The target was a nuclear transport factor 2 family protein from Henriciella: MPQFPQLWEIEKQLWTGPAEDYDKLMAENCVMVFPLPAGILSRDAIIETVKMAPRWDDVEIDSVSEIQSSETTVTLAYVGRGLKGSDTYEAYCSSTYVCTDGDWRIVQHQQTPA

The starting nanobody, numbered sequentially rather than by an antibody scheme: EVQLVESGGGVVQPGRSLRLSCAASGFTVSDYYMHWVRQAPGKGLEWIGNIDPEGNTKYNPSLKSLVTISRDDSTNTLYLQMNSLRAEDTAIYYCARGSKSSDPANILLGYIKYWGKGTLVTVSS

Predicted starting complex, target first:
């Protein structure tokens, strides 16, 4: 059983959910790193990009690791596979979460395409 | 050996028009959904529109009146016509190859494998 099942639920929600979920689940200082041309995107640029993209129907998450670097900081590493109809996309991913007052928010995400 | 090469960018004055080209090799453009996407400095990717294998076009609603996508199958080339250019249209413009069978899914966040290097359009007075 994962030590942080709620973080994996948030991770899946960020792959499949609408841009409004990002506004609630990202920290103010969040950055994400995507394959070119998107590159490094800050909070507002992430939301802007997600608004223009259809969302994944589902994501398969494999090869999981949880690294807790402090009481309030956890990094997830995994292989993510986005599914949309017959199309698939696979990437090696990391995400970092910070907890403030009991609320976990993502501060970092990176995808390296498989 | 799929390759996409955008051209036609440059500095233009506000209110002018510009046509961008995307020369494709290694595949037939009419077999795929083909997309135009742009990225302004410091901003996220903005989908402009696409053309499907049957020649039907779709556009970002915020840009629909300003842009036209077309394709010349004899030269294997995709085009983007932009009219009434504004300073906020300053961006790197990319063409991208989508799927053969469906509208784009997550085109901007890692789904699309084949992109050109982009062509810079600067709208400046």
């Amino acid at each position: 059983m994962p030590q942080f099942p709620q973080l994996w639920e948030i991770e899946k929600q960020l792959w499949t959910g609408p841009a409004e979920d990002y506004d609630k689940l990202m920290a103010e200082n969040c950055v994400m790193v995507f394959p070119l041309p998107a590159g490094i995107l800050s909070r507002d640029a992430i939301i802007e990009t997600v608004k223009m993209a259809p969302r994944w129907d589902d994501v398969e998450i494999d090869s999981v690791s949880e690294i807790q670097s402090s009481e309030t900081t956890v990094t997830l590493a995994y292989v993510g596979r986005g599914l949309k109809g017959s199309d698939t996309y696979e990437a090696y991913c990391s995400s970092t979460y910070v907890c403030t007052d009991g609320d976990w928010r993502i501060v970092q995400h990176q995808q390296t395409p498989a | 050996e799929v390759q996409l090469v955008e051209s036609g960018g440059g500095v233009v004055q506000p209110g002018r028009s510009l046509r961008l080209s995307c020369a494709a090799s290694g595949f037939t453009v009419s077999d795929y959904y083909m997309h135009w996407v742009r990225q302004a400095p410091g901003k996220g990717l903005e989908w402009i529109g696409n053309i499907d294998p049957e020649g039907n076009t779709k556009y970002n609603p915020s840009l629909k009146s300003l842009v036209t996508i077309s394709r010349d199958d004899s030269t294997n080339t995709l085009y983007l016509q932009m009219n009434s250019l504004r300073a906020e249209d300053t961006a790197i413009y990319y063409c991208a190859r989508g799927s053969k069978s469906s509208d784009p899914a997550n085109i901007l966040l890692g789904y699309i494998k084949y992109w050109g290097k982009g062509t810079l359009v600067t709208v400046s007075s």

All structures and binding effects described here were computed, not measured.

The first step, P104→Q + A105→W in the nanobody's CDR3 loop, scored above the starting design. P104 had only grazed the target's P54, while A105 rested on its K84. Afterward, Q104 touched both, and the broad tryptophan ring lay across the target's M52, A53 and P54, although the binder's L108 lost contact with M52. Fuller coverage of this target loop probably helped, and the pair was carried forward as the parent sequence.

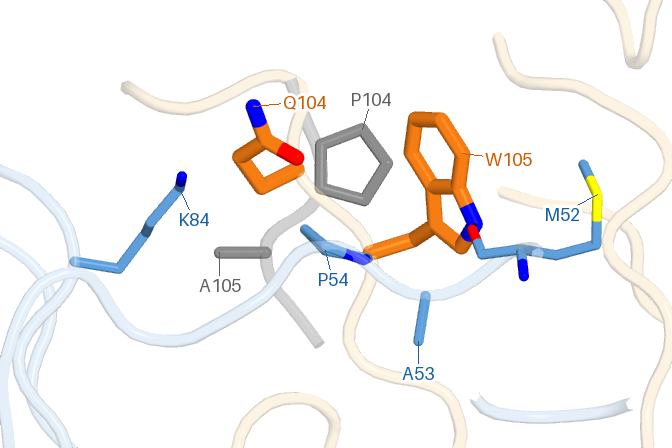
P104→Q + A105→W beside M52, A53, P54 and K84, with old side chains in gray, new ones in orange and target residues in blue. Only one of the repeated predictions is pictured each time, with dashes for its possible hydrogen bonds; the text goes by what most predictions agree on, which may be fewer bonds.

I107→M, further along CDR3, scored about level with the parent sequence. Isoleucine had brushed the target's T49, and the more flexible methionine settled against its A38. That small nonpolar contact brought no clear benefit, so I107 stayed.

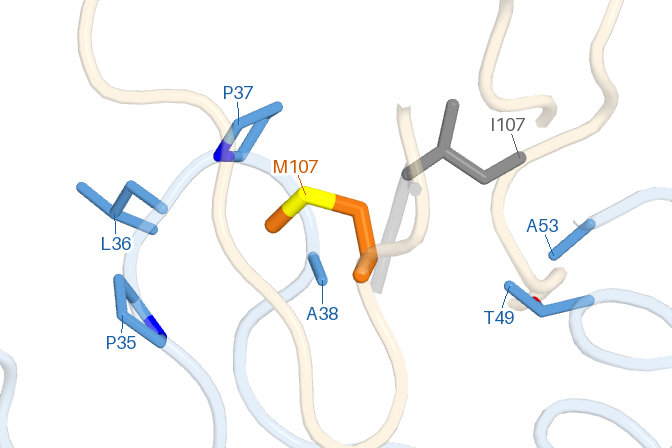
I107→M near the target's P37, A38 and T49.

With W105→T, the design scored below the parent sequence. Threonine still reached the target's P54, but not M52 or A53, and the binder's Y111 lost its hydrogen bond to the target's D87. A short side chain seemed unable to cover the same patch, and tryptophan was retained.

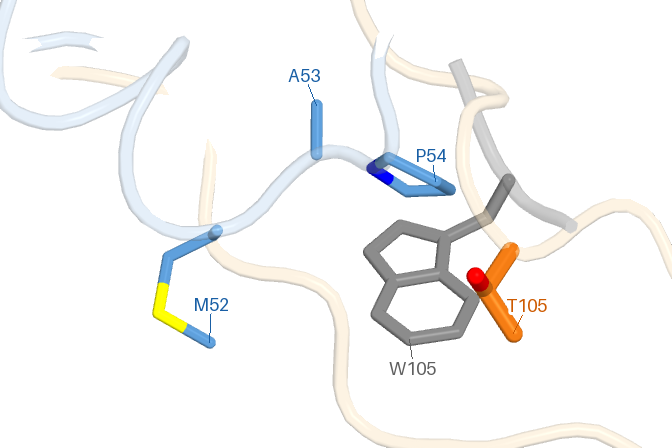
W105→T beside the target's M52, A53 and P54.

Next came N106→D + L109→G, both in CDR3, which scored above the parent sequence. Where asparagine had made only glancing contact, aspartate sat against the target's W56 and hydrogen-bonded to it, a natural pairing for a carboxylate and an indole NH. Glycine gave up leucine's packing against the target's F34 and Y89, but the backbone of the binder's neighboring G110 gained a hydrogen bond to Y89. Framework residue K43 also formed a salt bridge with the target's E48. Removing the leucine may have let the loop settle closer, though neither change was tested alone. Both entered the parent sequence.

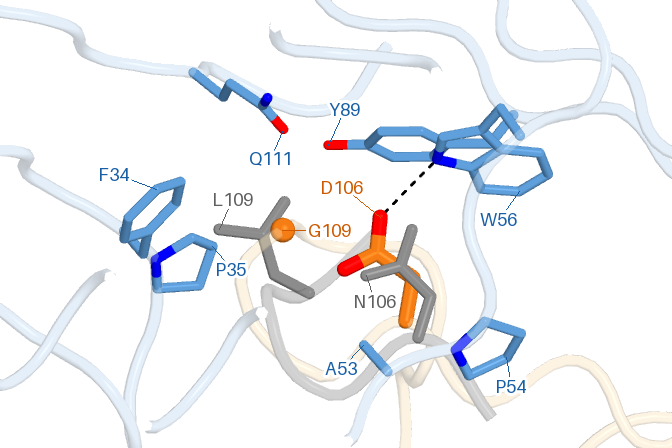
N106→D + L109→G among the target's F34, W56 and Y89.

The CDR3 change Y111→A scored roughly the same as the parent sequence. Tyrosine had touched the target's W56, D87 and Y89 and hydrogen-bonded to D87, whereas alanine kept only W56 and Y89. The binder's K43 lost its salt bridge, but its S101 gained hydrogen bonds to the target's S86 and D87, which may have compensated. The change was not adopted.

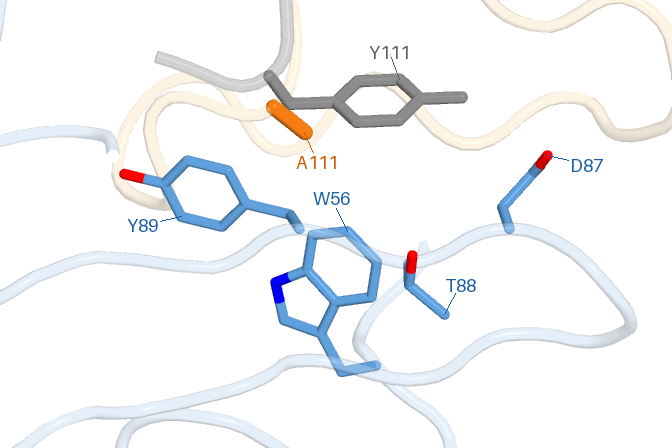
Y111→A next to the target's W56, D87 and Y89.

W105→Y + G110→F scored far below the parent sequence. The smaller ring at 105 held on to the target's P54 but lost M52 and A53. Phenylalanine at 110 met the target's F34, P35, A38 and Y89, in place of glycine's backbone hydrogen bond to Y89, and the binder's S102 lost its bond to the target's D87. The added hydrophobic contact apparently could not cover these losses, and either change could have caused the drop.

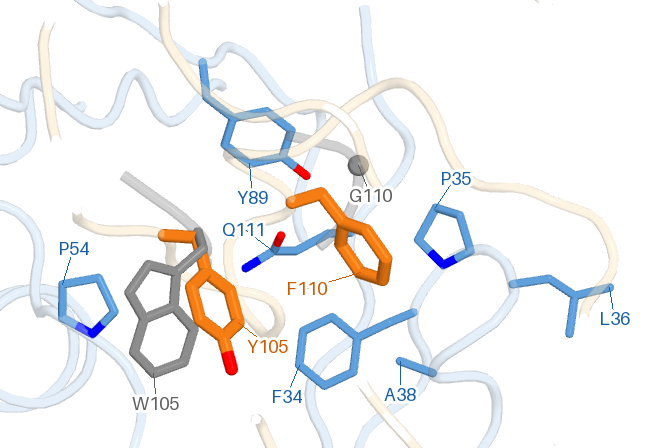
W105→Y + G110→F with the target's F34, P35, P54 and Y89.

On its own, W105→I scored far below the parent sequence. Like threonine and tyrosine, isoleucine touched only P54 of the target patch that tryptophan had covered. The backbone bond from the binder's G110 to the target's Y89 also disappeared. This suggested that hydrophobicity was not enough at 105, and that the reach of tryptophan's flat ring mattered.

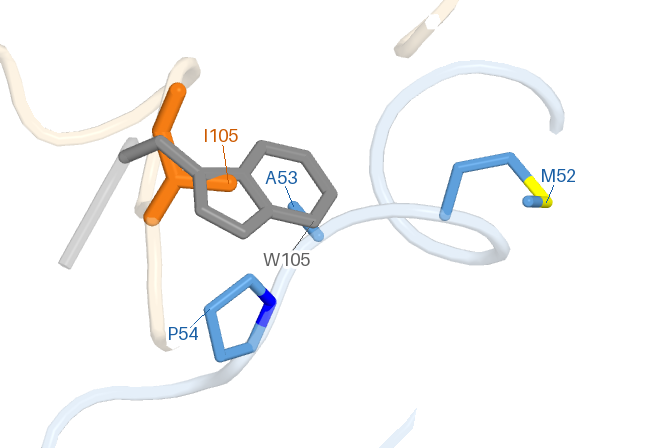
W105→I against the target's M52, A53 and P54.

The step I107→F scored above the parent sequence and was carried forward. The contacts did not readily explain why. Isoleucine had by now been resting on the target's T49, while phenylalanine only skimmed T49 and A38. In the binder's framework, L45 gained packing against T49, but E46 came close to the target's E48, a normally unfavorable meeting of negative charges.

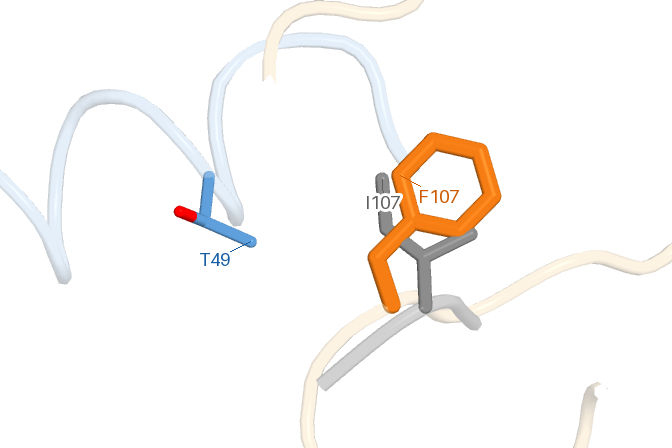
I107→F near the target's T49.

When Y111→I was tried, it scored far below the new parent sequence. Isoleucine touched the target's W56 and D87 but lost tyrosine's contact with Y89 and its hydrogen bond to D87. Framework residues L45 and P61 also lost their packing against the target's T49 and M52. Since alanine had been tolerated without that hydrogen bond, the likelier problem was isoleucine's branched shape or the missing Y89 contact.

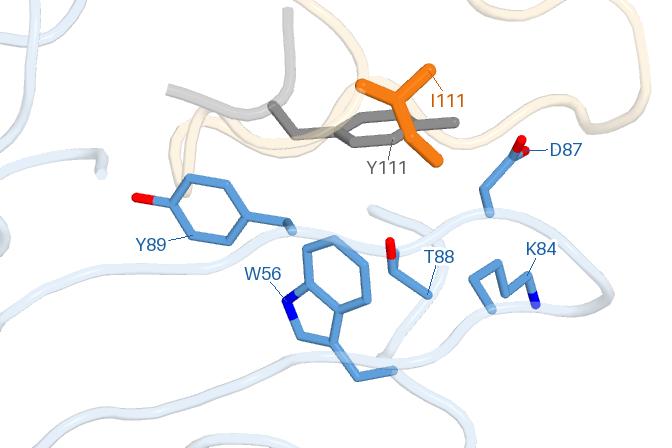
Y111→I among the target's W56, D87 and Y89.

L108→W + G109→Q, in the middle of CDR3, scored far below the parent sequence. Leucine had nestled against the target's F34, T49 and V50, and tryptophan reached further, to residues including L14, W15, Y22 and M32. Glutamine replaced glycine's faint contacts with hydrogen bonds to the target's W15, W56 and Y89. However, the binder's D106 lost its own bond to W56, and L45 its packing against the target's T49. The larger residues may have made their contacts by displacing better ones.

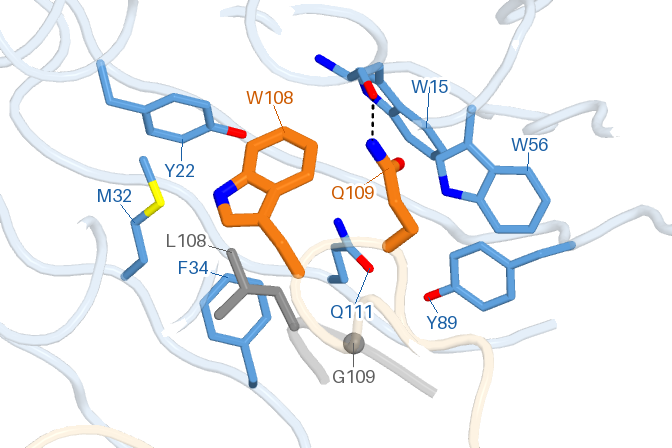
L108→W + G109→Q amid the target's W15, Y22, F34, W56 and Y89.

Replacing both glycines, in G109→L + G110→M, gave a design that scored far below the parent sequence. Leucine lay against the target's W15, W56 and Y89, and methionine also touched Y89, but the backbone hydrogen bond from position 110 was gone. Glycine allows close approaches and backbone angles that other residues resist, and this stretch of the loop probably depended on that freedom.

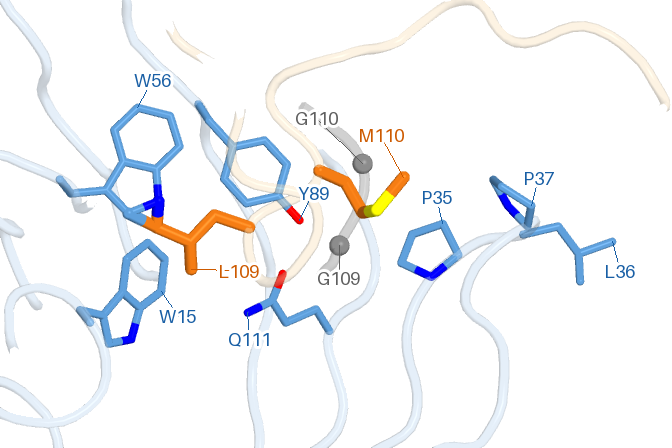
G109→L + G110→M beside the target's W15, W56 and Y89.

Q104→W + L108→W scored far below the parent sequence. Position 104 kept the target's K84 but traded W56 for P54. Tryptophan at 108 left the target's T49 and V50 for L14, W15 and H109, while the binder's L45 and P61 lost their packing against the target's T49 and M52. Bulk at 108 may again have shifted the nanobody, though the change at 104 could have contributed.

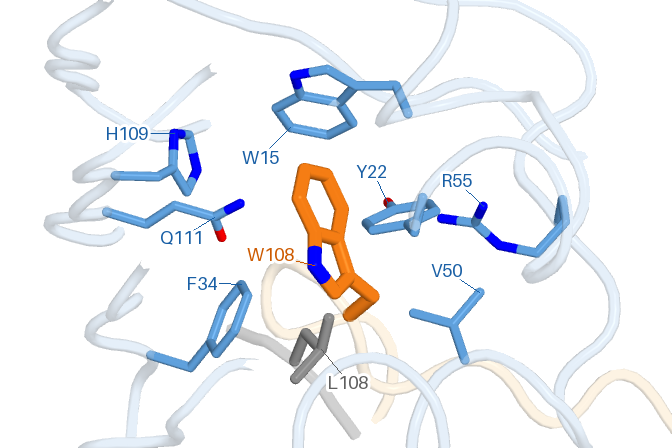
L108→W among the target's W15, F34, V50 and H109.

After Y111→F, the design scored on a par with the parent sequence. The ring still lay against the target's W56 and Y89, but without a hydroxyl it could only touch D87. The binder's S99 hydrogen-bonded to D87 instead, and its D106 gained a salt bridge with the target's R55. As with alanine, tyrosine's hydrogen bond looked replaceable. With no clear gain, Y111 stayed.

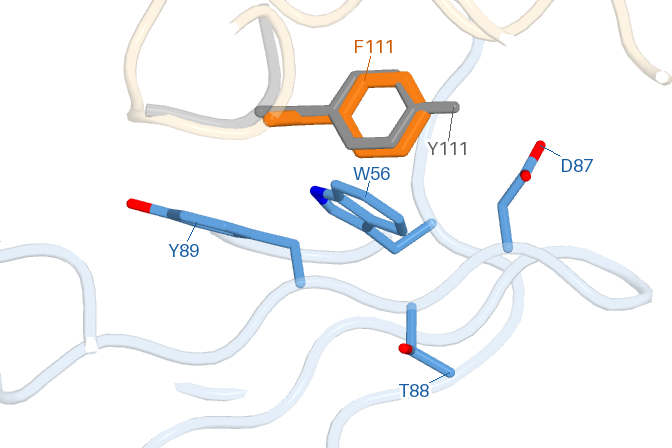
Y111→F next to the target's W56, D87 and Y89.

The single change L108→Y scored below the parent sequence. Tyrosine kept the target's F34 but abandoned T49 and V50, extending toward L14, W15 and Y22 and hydrogen-bonding to the target's E11 and H109. Framework residues L45 and P61 again lost packing contacts. With no second change involved, this was the clearest sign that a large aromatic at 108 might cost more elsewhere than it gained locally.

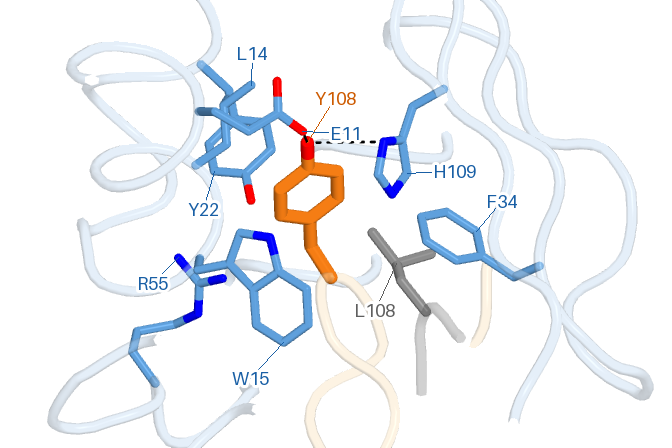
L108→Y, with the old binder laid onto the new pose, near the target's E11, W15, F34 and H109.

S102→I + G109→R, both in CDR3, scored far below the parent sequence. Isoleucine had no hydroxyl to maintain serine's hydrogen bond to the target's D87. Arginine leaned on the target's Y89, which glycine had only grazed, and the binder's G110 lost its backbone bond to that residue. Either loss could have outweighed a new salt bridge between the binder's D106 and the target's R55.

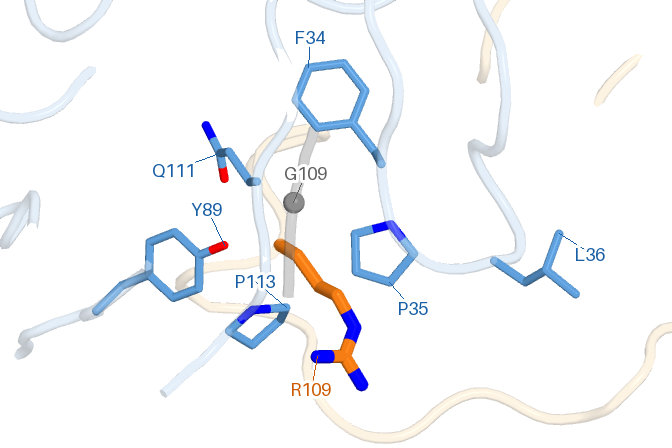
G109→R beside the target's F34, P35 and Y89.

The CDR3 change D103→V scored far below the parent sequence. Aspartate had made only slight contact with the target's P54, and the valine variant could not be placed reliably on the target, so contacts offered no explanation. One possibility was that aspartate supported the loop's shape in a way that a branched, nonpolar residue could not.

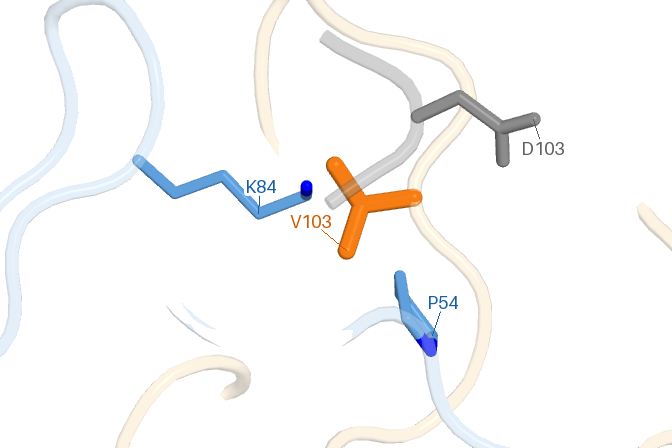
D103→V near the target's P54 and K84.

Together, S99→G + G110→Q scored far below the parent sequence. Serine, near the start of CDR3, had brushed the target's D87, and glycine there made no consistent contact. Glutamine at 110 lost the backbone hydrogen bond to the target's Y89 and offered only light contacts in return. That fit a preference for glycine at 110, although extra flexibility at 99 might also have hurt.

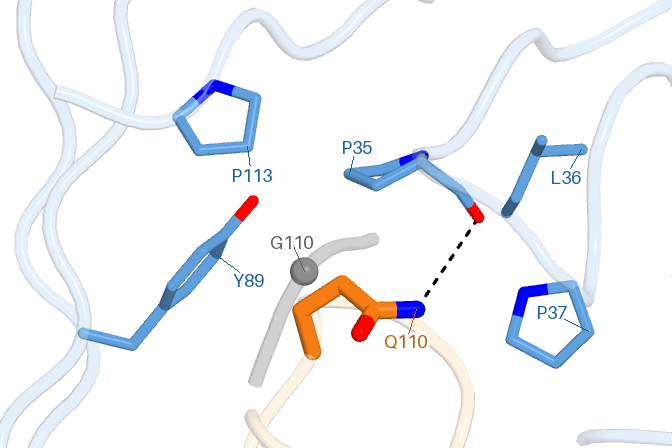
G110→Q beside the target's P35, P37 and Y89.

D106→Y + G109→S scored far below the parent sequence. Tyrosine rested on the target's W56 without aspartate's hydrogen bond, while serine pressed against W56 and Y89 from a position that had hardly touched the target. The binder's L45 and P61 lost packing as well. The missing bond, crowding at 109, or both could have been responsible.

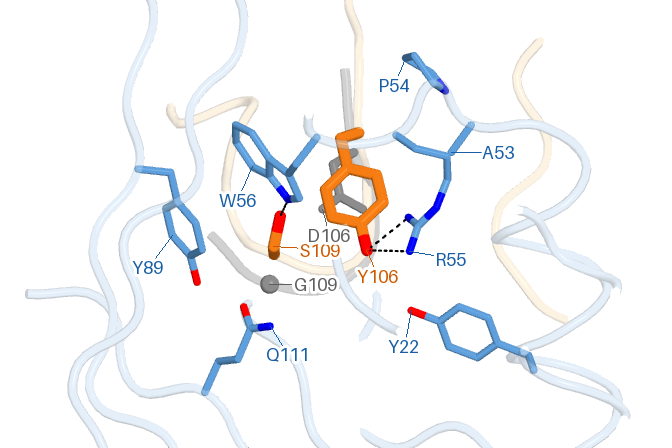
D106→Y + G109→S among the target's P54, R55, W56 and Y89.

With Q104→N + G110→L, the design scored far below the parent sequence. The shorter asparagine kept the target's K84 but no longer reached W56, and leucine forfeited the backbone bond to the target's Y89. Next door, the binder's Y111 lost its contact with W56 and its bond to D87, suggesting that the disturbance had spread along the loop.

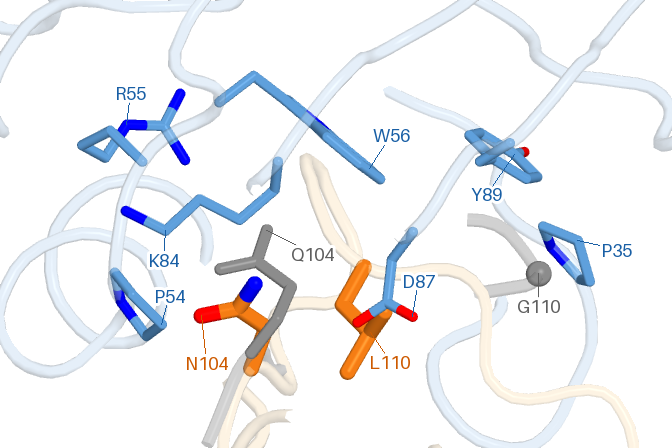
Q104→N + G110→L with the target's W56, K84, D87 and Y89.

The best design carried P104→Q + A105→W + N106→D + I107→F + L109→G. It scored far above the starting nanobody, and its interface was predicted with confidence.

Its sequence was: EVQLVESGGGVVQPGRSLRLSCAASGFTVSDYYMHWVRQAPGKGLEWIGNIDPEGNTKYNPSLKSLVTISRDDSTNTLYLQMNSLRAEDTAIYYCARGSKSSDQWDFLGGYIKYWGKGTLVTVSS

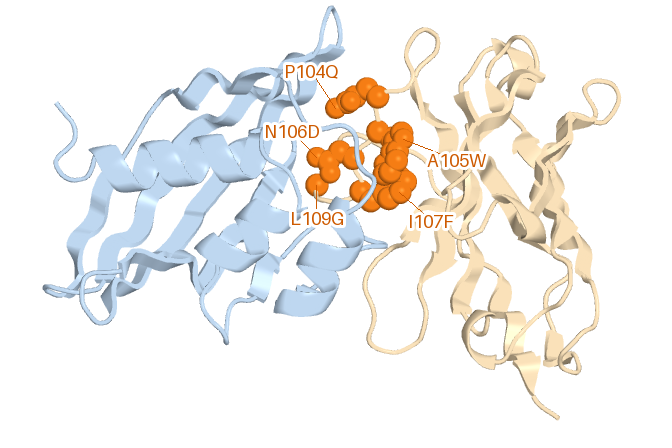
The whole final complex, with the target in pale blue, the binder in pale orange and side chains that differ from the start as orange spheres.

Against this target, the predictions favored a CDR3 that combined selective hydrophobic packing with a close backbone approach. Binder position 105 did best with tryptophan, the only residue tried that spanned the target's M52, A53 and P54. Position 108 suited a medium-sized aliphatic residue, leucine, against the target's F34, T49 and V50. Phenylalanine was preferred at 107, for reasons the contacts left unclear. Glycines at 109 and 110 appeared to let the backbone hydrogen-bond to the target's Y89, though every replacement there came with a second change.

Around that core, the favored design used polar side chains: D106 bonded to the target's W56, S102 bonded to its D87, and Q104 reached its W56 and K84. None of these was tested in isolation. Binder position 111 accepted tyrosine, phenylalanine or alanine, all of which kept contact with the target's W56 and Y89. The framework carried part of the interface too, with backbone bonds from G44 and L45 to the target's E48 and T49, and with L45, Y94 and W115 gathered around the target's P37.

The predictions argued against smaller residues at binder position 105, large aromatics at 108, side chains at 109 or 110, isoleucine at 111 and valine at 103. Several designs added contacts and still scored lower, so what the predictions favored was a loop that fit the surface while leaving its backbone bond and the framework's packing in place.